# A helical minibinder against the antirestriction protein ArdA

A tryptophan sat at the heart of the site on ArdA, an antirestriction protein from Corynebacterium, its broad ring set among mostly nonpolar helical residues. The starting binder, 67 residues long, covered this surface with two helices and the loop between them.

Target sequence, possibly a single domain: MERHTLDERAPAWDPETEAAWYQWRPRIAPEHQDAAWKLYMDDPDAFLVYLDHYYLDEQPEDIRADLESIFFGSYDTREAWAQEVIEVLGWDAALRQALQAASIPEEAVSWRPEVLLEHAASMGFRFYSRGGRIHVFAE

Starting binder: DDDDDDDDDDRAVRILRILRRIFKNFTPKLIDLMLDPSDDDDGPSLVDLLLDYIEPAQERIEARLSR

Every structure and binding outcome here was computed, and none was measured.

That tryptophan was the target's Trp91. The binder's first helix ran from the target's Phe72 past Trp91 to Trp111, its loop followed Ser110 and Arg112, and its second helix covered Ala94 to Leu99. Throughout, residues numbered 68 or higher belong to the target, and lower numbers to the binder. Each variant was built on the best design so far and compared with it.

## The tryptophans and their surroundings

Glutamate in place of Arg21, with glutamine in place of Leu50, seemed highly unfavorable to predicted binding. Arg21 had hydrogen-bonded to the backbone of Ser69 and Ala138, and Leu50 had rested against Ala94, Leu95 and Trp111. The variant had no reliable placement on the target. Glutamate cannot donate arginine's hydrogen bonds, and glutamine is polar for so oily a patch, so either could have been responsible.

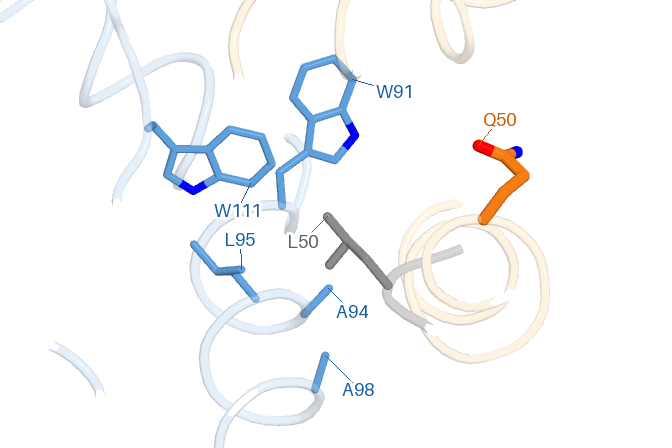
Glutamine in place of Leu50, laid onto the earlier pose near Leu95 and Trp111, with the old side chain gray, the new one orange and target residues blue. Dashes in these pictures mark polar contacts in a single prediction; the text follows the consensus of the predictions, so the two can differ.

When leucine in place of Ile18, tryptophan in place of Met34 and valine in place of Leu49 were modeled, the complex was greatly destabilized. Ile18 had touched Ser69, Ile70 and Phe72, and Leu49 had touched Ala98. Met34 had nestled among Ile86, Trp91, Trp111, Val115 and Leu116. No dependable pose emerged, perhaps because a rigid ring could not fit where flexible methionine had.

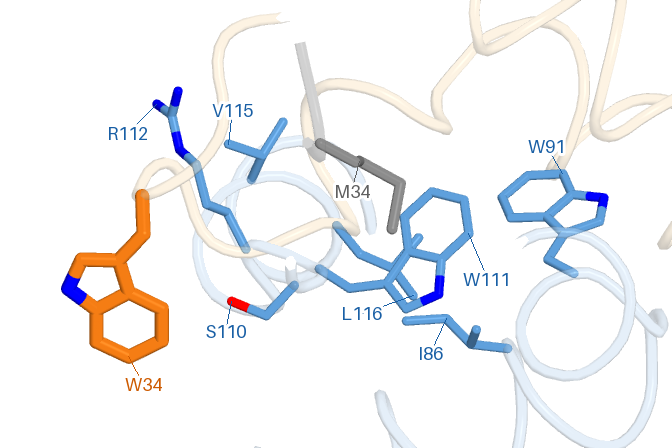
Tryptophan in place of Met34, laid onto the earlier pose among Ile86, Trp91, Trp111 and Val115.

For lysine in place of Leu19 and glutamine in place of Leu30, the predicted verdict was a severely impaired binder. Leu19 had lain among Phe72, Val85, Val88 and Leu89, and Leu30 against His119. The variant's position was uncertain. Burying a charge in Leu19's nonpolar pocket would probably be costly.

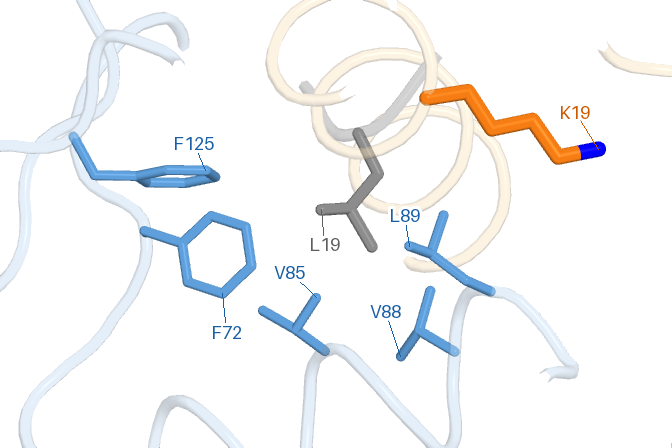
Lysine in place of Leu19, with Phe72, Val85, Val88 and Leu89.

Valine in place of Ile31, with aspartate in place of Ser38, appeared favorable to predicted binding. The smaller valine kept isoleucine's contacts with Trp91 and Trp111. Ser38 had lacked a steady partner, whereas aspartate formed a salt bridge with Arg112. That charge pair was a plausible source of the gain, although neither mutation was tried alone. Both were carried forward.

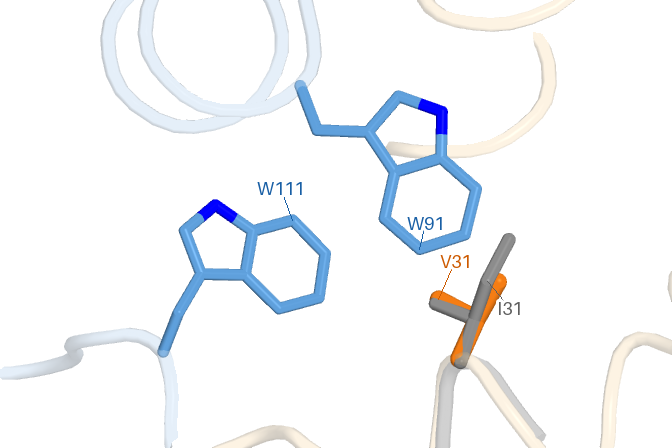
Valine in place of Ile31, beside Trp91 and Trp111.

## The loop and the helices around it

Modeling lysine in place of Arg21, tyrosine in place of Leu33 and tryptophan in place of Leu35 gave a much less stable complex. Leu35 had fitted against Leu95, Val109 and Trp111, while Leu33 had only grazed Arg112, Val115 and His119. No placement was convincing. The larger rings may have crowded the loop, or lysine may have replaced Arg21's backbone hydrogen bonds poorly.

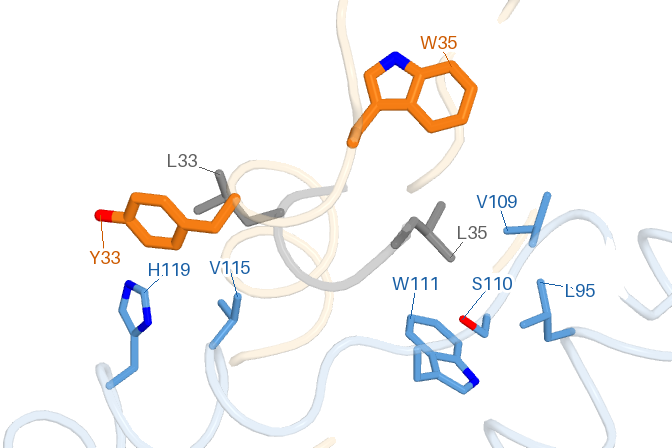
Tryptophan in place of Leu35 and tyrosine in place of Leu33, laid onto the earlier pose near Leu95, Trp111 and His119.

With alanine in place of Arg14 and tyrosine in place of Leu46, the verdict from prediction was an impaired binder. Alanine gave up arginine's contact with Glu68 and its hydrogen bond to the Phe71 backbone. Tyrosine kept Leu99 and Val109 and added Ile104. Elsewhere Asp38 gained Ala108, but Ile18 lost Ser69, Phe23 lost Val85 and Pro37 lost Val109, suggesting that the binder had shifted.

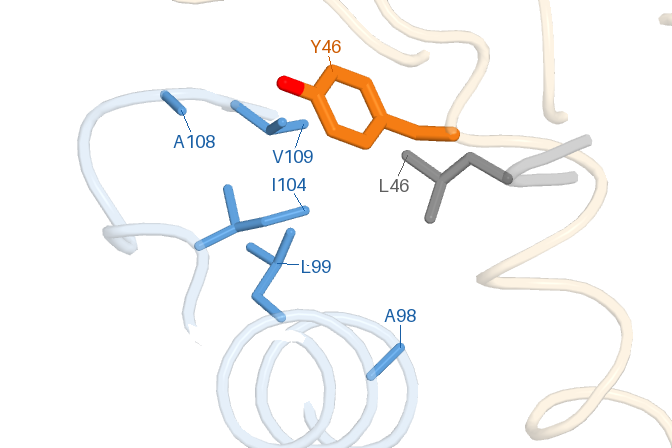
Tyrosine in place of Leu46, with Leu99, Ile104 and Val109.

Lysine in place of Leu19, this time with tyrosine in place of Asp38, looked strongly unfavorable to computed binding. No trustworthy pose remained. Tyrosine could not supply the salt bridge to Arg112, but the starting design had docked without it. The lysine, common to two large declines, was therefore the likelier cause.

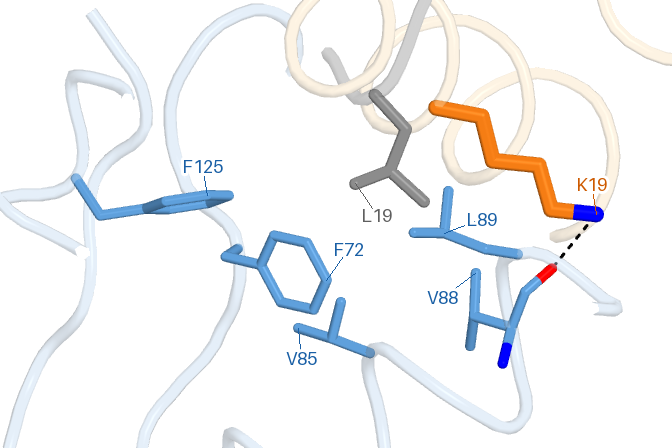
Lysine in place of Leu19, near Phe72, Val88, Leu89 and Phe125.

When glutamine in place of Arg11 and leucine in place of Ile22 were modeled, the complex was destabilized. Neutral glutamine lost the salt bridge to Glu84 and found no steady substitute. Leucine kept Phe125 but let go of Met123 and Ala138, although Leu30 now reached Met123. Either loss could have mattered.

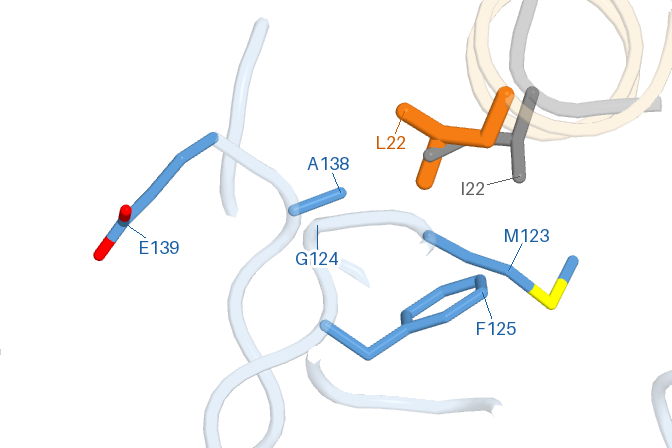
Leucine in place of Ile22, with Met123, Phe125 and Ala138.

The next variant had tyrosine in place of Leu33, lysine in place of Leu35, glycine in place of Asp38 and glutamate in place of Leu49, and was judged a far poorer binder in prediction. It could not be placed reliably. Charges had replaced the leucines facing Trp111 and Ala98, and the partner for Arg112 was gone. Any of these might have contributed.

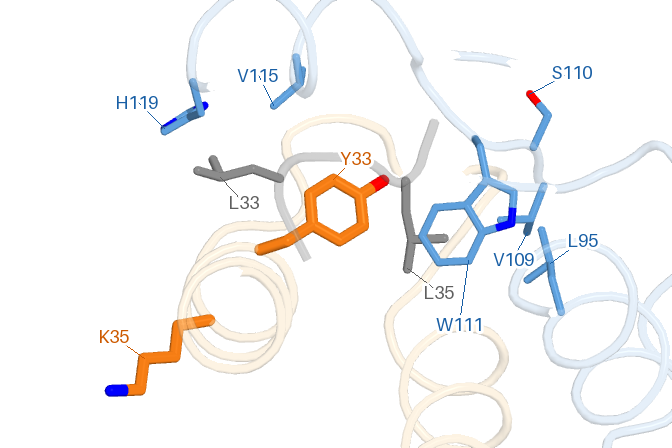
Lysine in place of Leu35 and tyrosine in place of Leu33, laid onto the earlier pose near Val109, Trp111 and Val115.

## The nonpolar face along both helices

Glutamate in place of Arg14, alanine in place of both Phe23 and Leu35, and arginine in place of Tyr53 seemed very unfavorable to predicted binding. Phe23 had covered Val85, Leu89, Trp91 and Met123, and Tyr53 had lain across Ala94, Gln97 and Ala98. The pose became uncertain. The alanines probably left hollows, and the glutamate may have been repelled by Glu68.

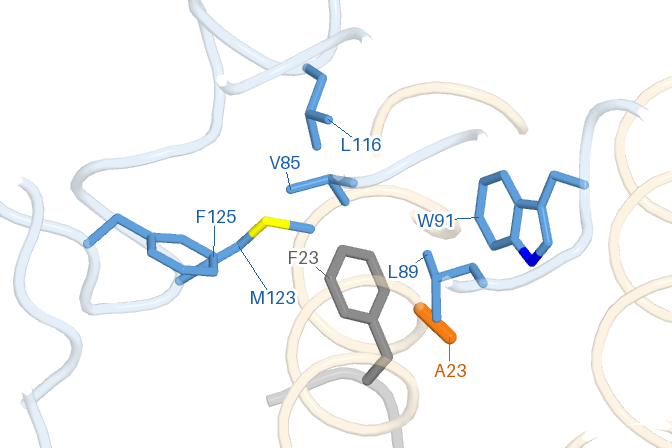
Alanine in place of Phe23, laid onto the earlier pose among Val85, Leu89, Trp91 and Met123.

With glutamine in place of Ile18, leucine in place of Phe23, glutamate in place of Leu50 and valine in place of Ile54, the modeled complex was sharply destabilized. No clear docking survived. Polar groups had replaced nonpolar ones facing Phe72 and Leu95, while two side chains touching Trp91 had shrunk. Their separate effects could not be untangled.

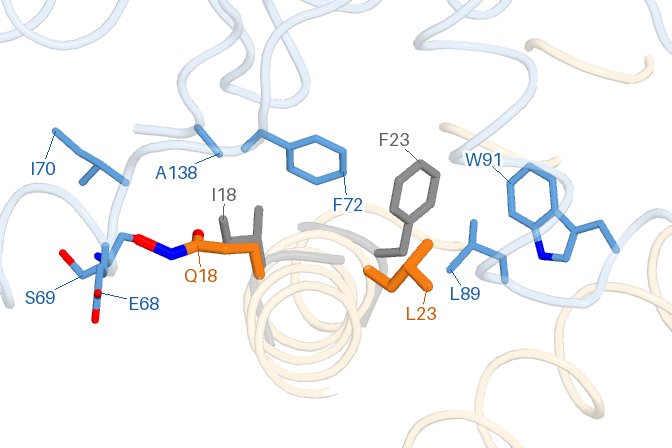
Glutamine in place of Ile18 and leucine in place of Phe23, with Ile70, Phe72, Leu89 and Trp91.

For methionine in place of Arg14, phenylalanine in place of Ile22, valine in place of Met34 and tyrosine in place of Asp38, the computed verdict was a badly impaired binder. Its placement was unresolved. The side chains bonding to Phe71 and Arg112 were gone, and short, branched valine probably could not reach as far toward Ile86 and Leu116 as methionine had.

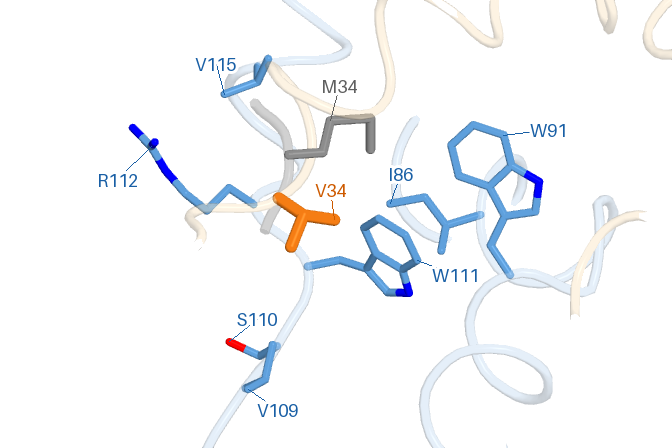
Valine in place of Met34, laid onto the earlier pose near Ile86, Trp91 and Trp111.

Valine in place of Ile22, threonine in place of Val31 and tyrosine in place of Leu50 appeared highly unfavorable to modeled binding. No credible pose was found. Threonine would bring a hydroxyl up to Trp91 and Trp111, tyrosine might overfill Leu50's space, and valine offered less surface to Met123 and Phe125.

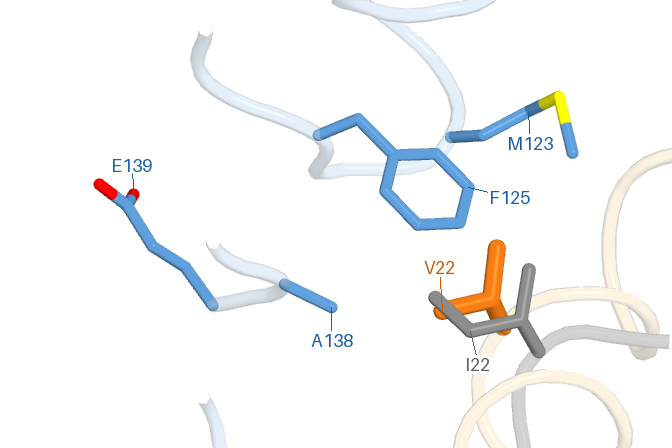
Valine in place of Ile22, with Met123, Phe125 and Ala138.

When histidine in place of Arg14, isoleucine in place of Phe23, alanine in place of Leu33 and threonine in place of Leu49 were modeled, the complex lost stability. Histidine hydrogen-bonded to the backbone of Glu68 and Phe71, threonine still touched Ala98, alanine remained peripheral, and Ile15 gained Val88. Isoleucine kept only Leu89 from phenylalanine's partners. Thinner packing in this particular combination may have explained the decline.

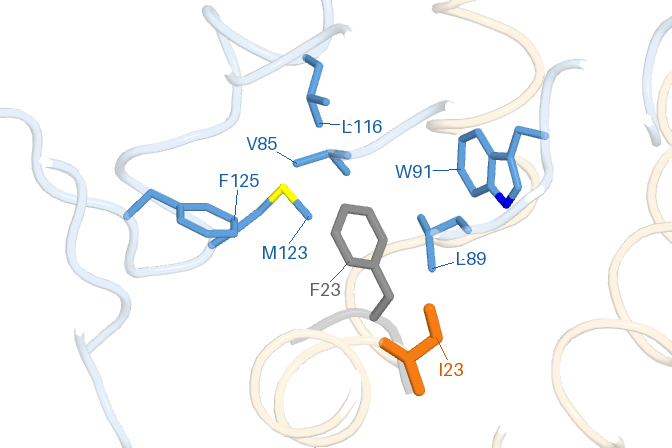
Isoleucine in place of Phe23, with Val85, Leu89, Trp91 and Met123.

Alanine in place of Ile15, lysine in place of Arg21, phenylalanine in place of Leu35 and glutamate in place of Asp38 yielded a predicted verdict of a greatly impaired binder. With no reliable pose, the cause stayed open. Alanine offered Phe72 little to rest against, and the other mutations preserved charge or nonpolar character but changed shape.

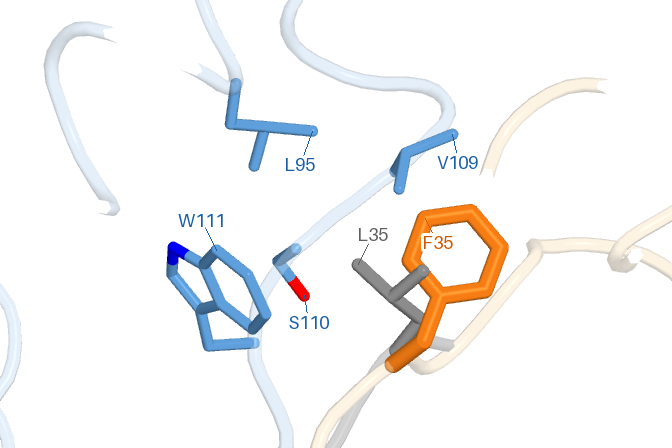
Phenylalanine in place of Leu35, with Leu95, Val109 and Trp111.

## Around Phe125 and the second helix

Lysine in place of Ile22, isoleucine in place of Phe23 and tyrosine in place of Gln58 seemed favorable to predicted binding. Lysine lost Met123 but kept Phe125 and Ala138 and hydrogen-bonded to the Glu139 backbone. Isoleucine now touched Leu89, Trp91, Met123 and Phe125, so its fit apparently depended on its neighbors. Where glutamine had lacked a steady contact, tyrosine leaned on Leu89 and hydrogen-bonded to Trp91.

Elsewhere, Arg11 bonded to the Phe72 backbone, Ile18 reached Phe125 and Thr27 reached Trp91, while Arg21 lost its bond to Ala138. All three mutations were carried forward, with none individually credited.

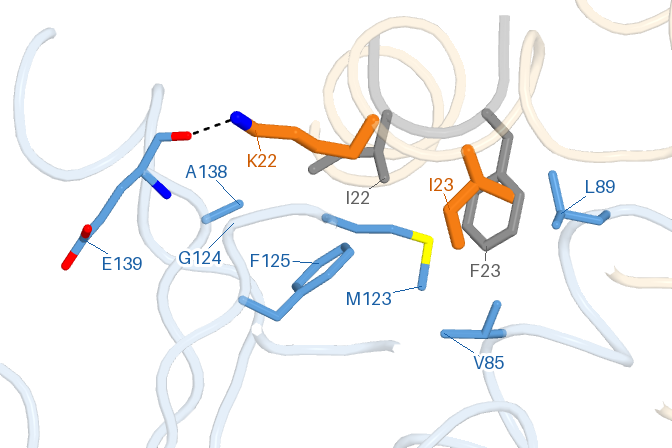
Isoleucine in place of Phe23 and lysine in place of Ile22, with Leu89, Met123, Phe125 and Glu139.

When leucine in place of Arg20, arginine in place of Lys22, histidine in place of Phe26 and phenylalanine in place of Tyr53 were modeled, the complex was stabilized. Leucine brushed Leu89, where arginine had made no steady contact. Arg22 kept Phe125 and the Glu139 hydrogen bond but lost Ala138. His26 still touched Met123, and Phe53 still covered Ala94, Gln97, Ala98 and Ala101. These small differences did not explain the gain. All four mutations were kept.

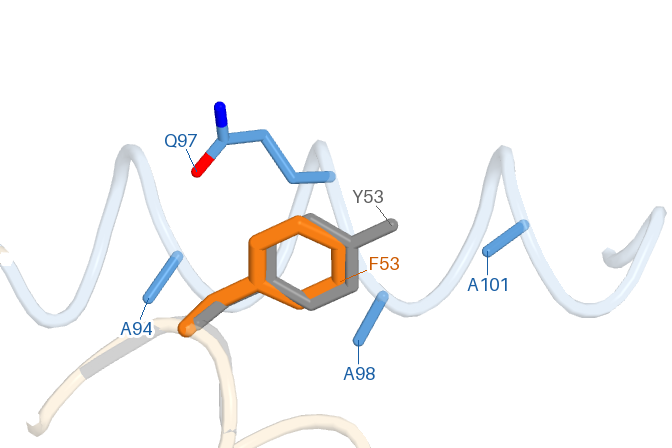
Phenylalanine in place of Tyr53, with Ala94, Gln97, Ala98 and Ala101.

## The whole interface

That variant was the best overall, with a confidently modeled interface and predicted binding far better than the start's. It carried Leu20, Arg22, Ile23, His26, Val31, Asp38, Phe53 and Tyr58, although Asp38's salt bridge was no longer among its contacts.

Final binder: DDDDDDDDDDRAVRILRILLRRIKNHTPKLVDLMLDPDDDDDGPSLVDLLLDFIEPAYERIEARLSR

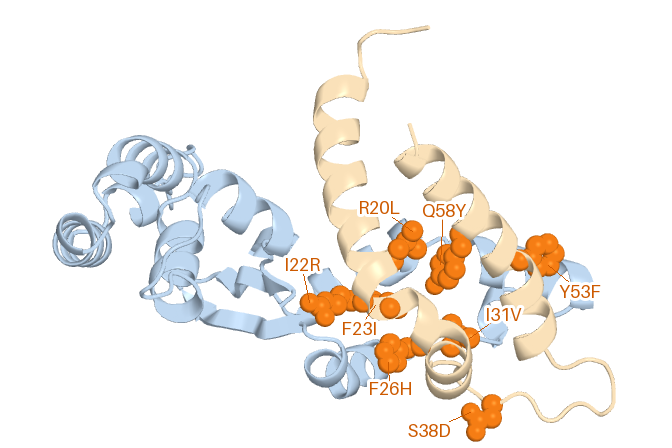
The final complex, with the target pale blue, the binder pale orange and side chains that differ from the start as orange spheres.

Because mutations always came in groups, the preferences at single positions remained inferences. The predictions favored a continuous nonpolar face: Ile15, Ile18 and Leu19 over the target's Phe72; Ile23, Leu30, Val31, Met34 and Ile54 around Trp91; Leu35 and Leu50 against Leu95 and Trp111; and Leu46, Leu49 and Phe53 along Ala98. Tyrosine at position 58 offered Trp91 a hydrogen bond while covering Leu89.

At the rim, they favored long, positive side chains: Arg11 for Glu84, Arg14 and Arg21 for the backbone of Phe71 and Ser69, and lysine or arginine at position 22 to lie over Phe125 and reach Glu139. The binder's backbone at Met34 and Asp36 paired with Arg112 and Ser110. The predictions argued against charged or polar groups at positions 19 and 50, against departing from methionine at 34 or leucine at 35, and against giving up the arginines at 11, 14 and 21.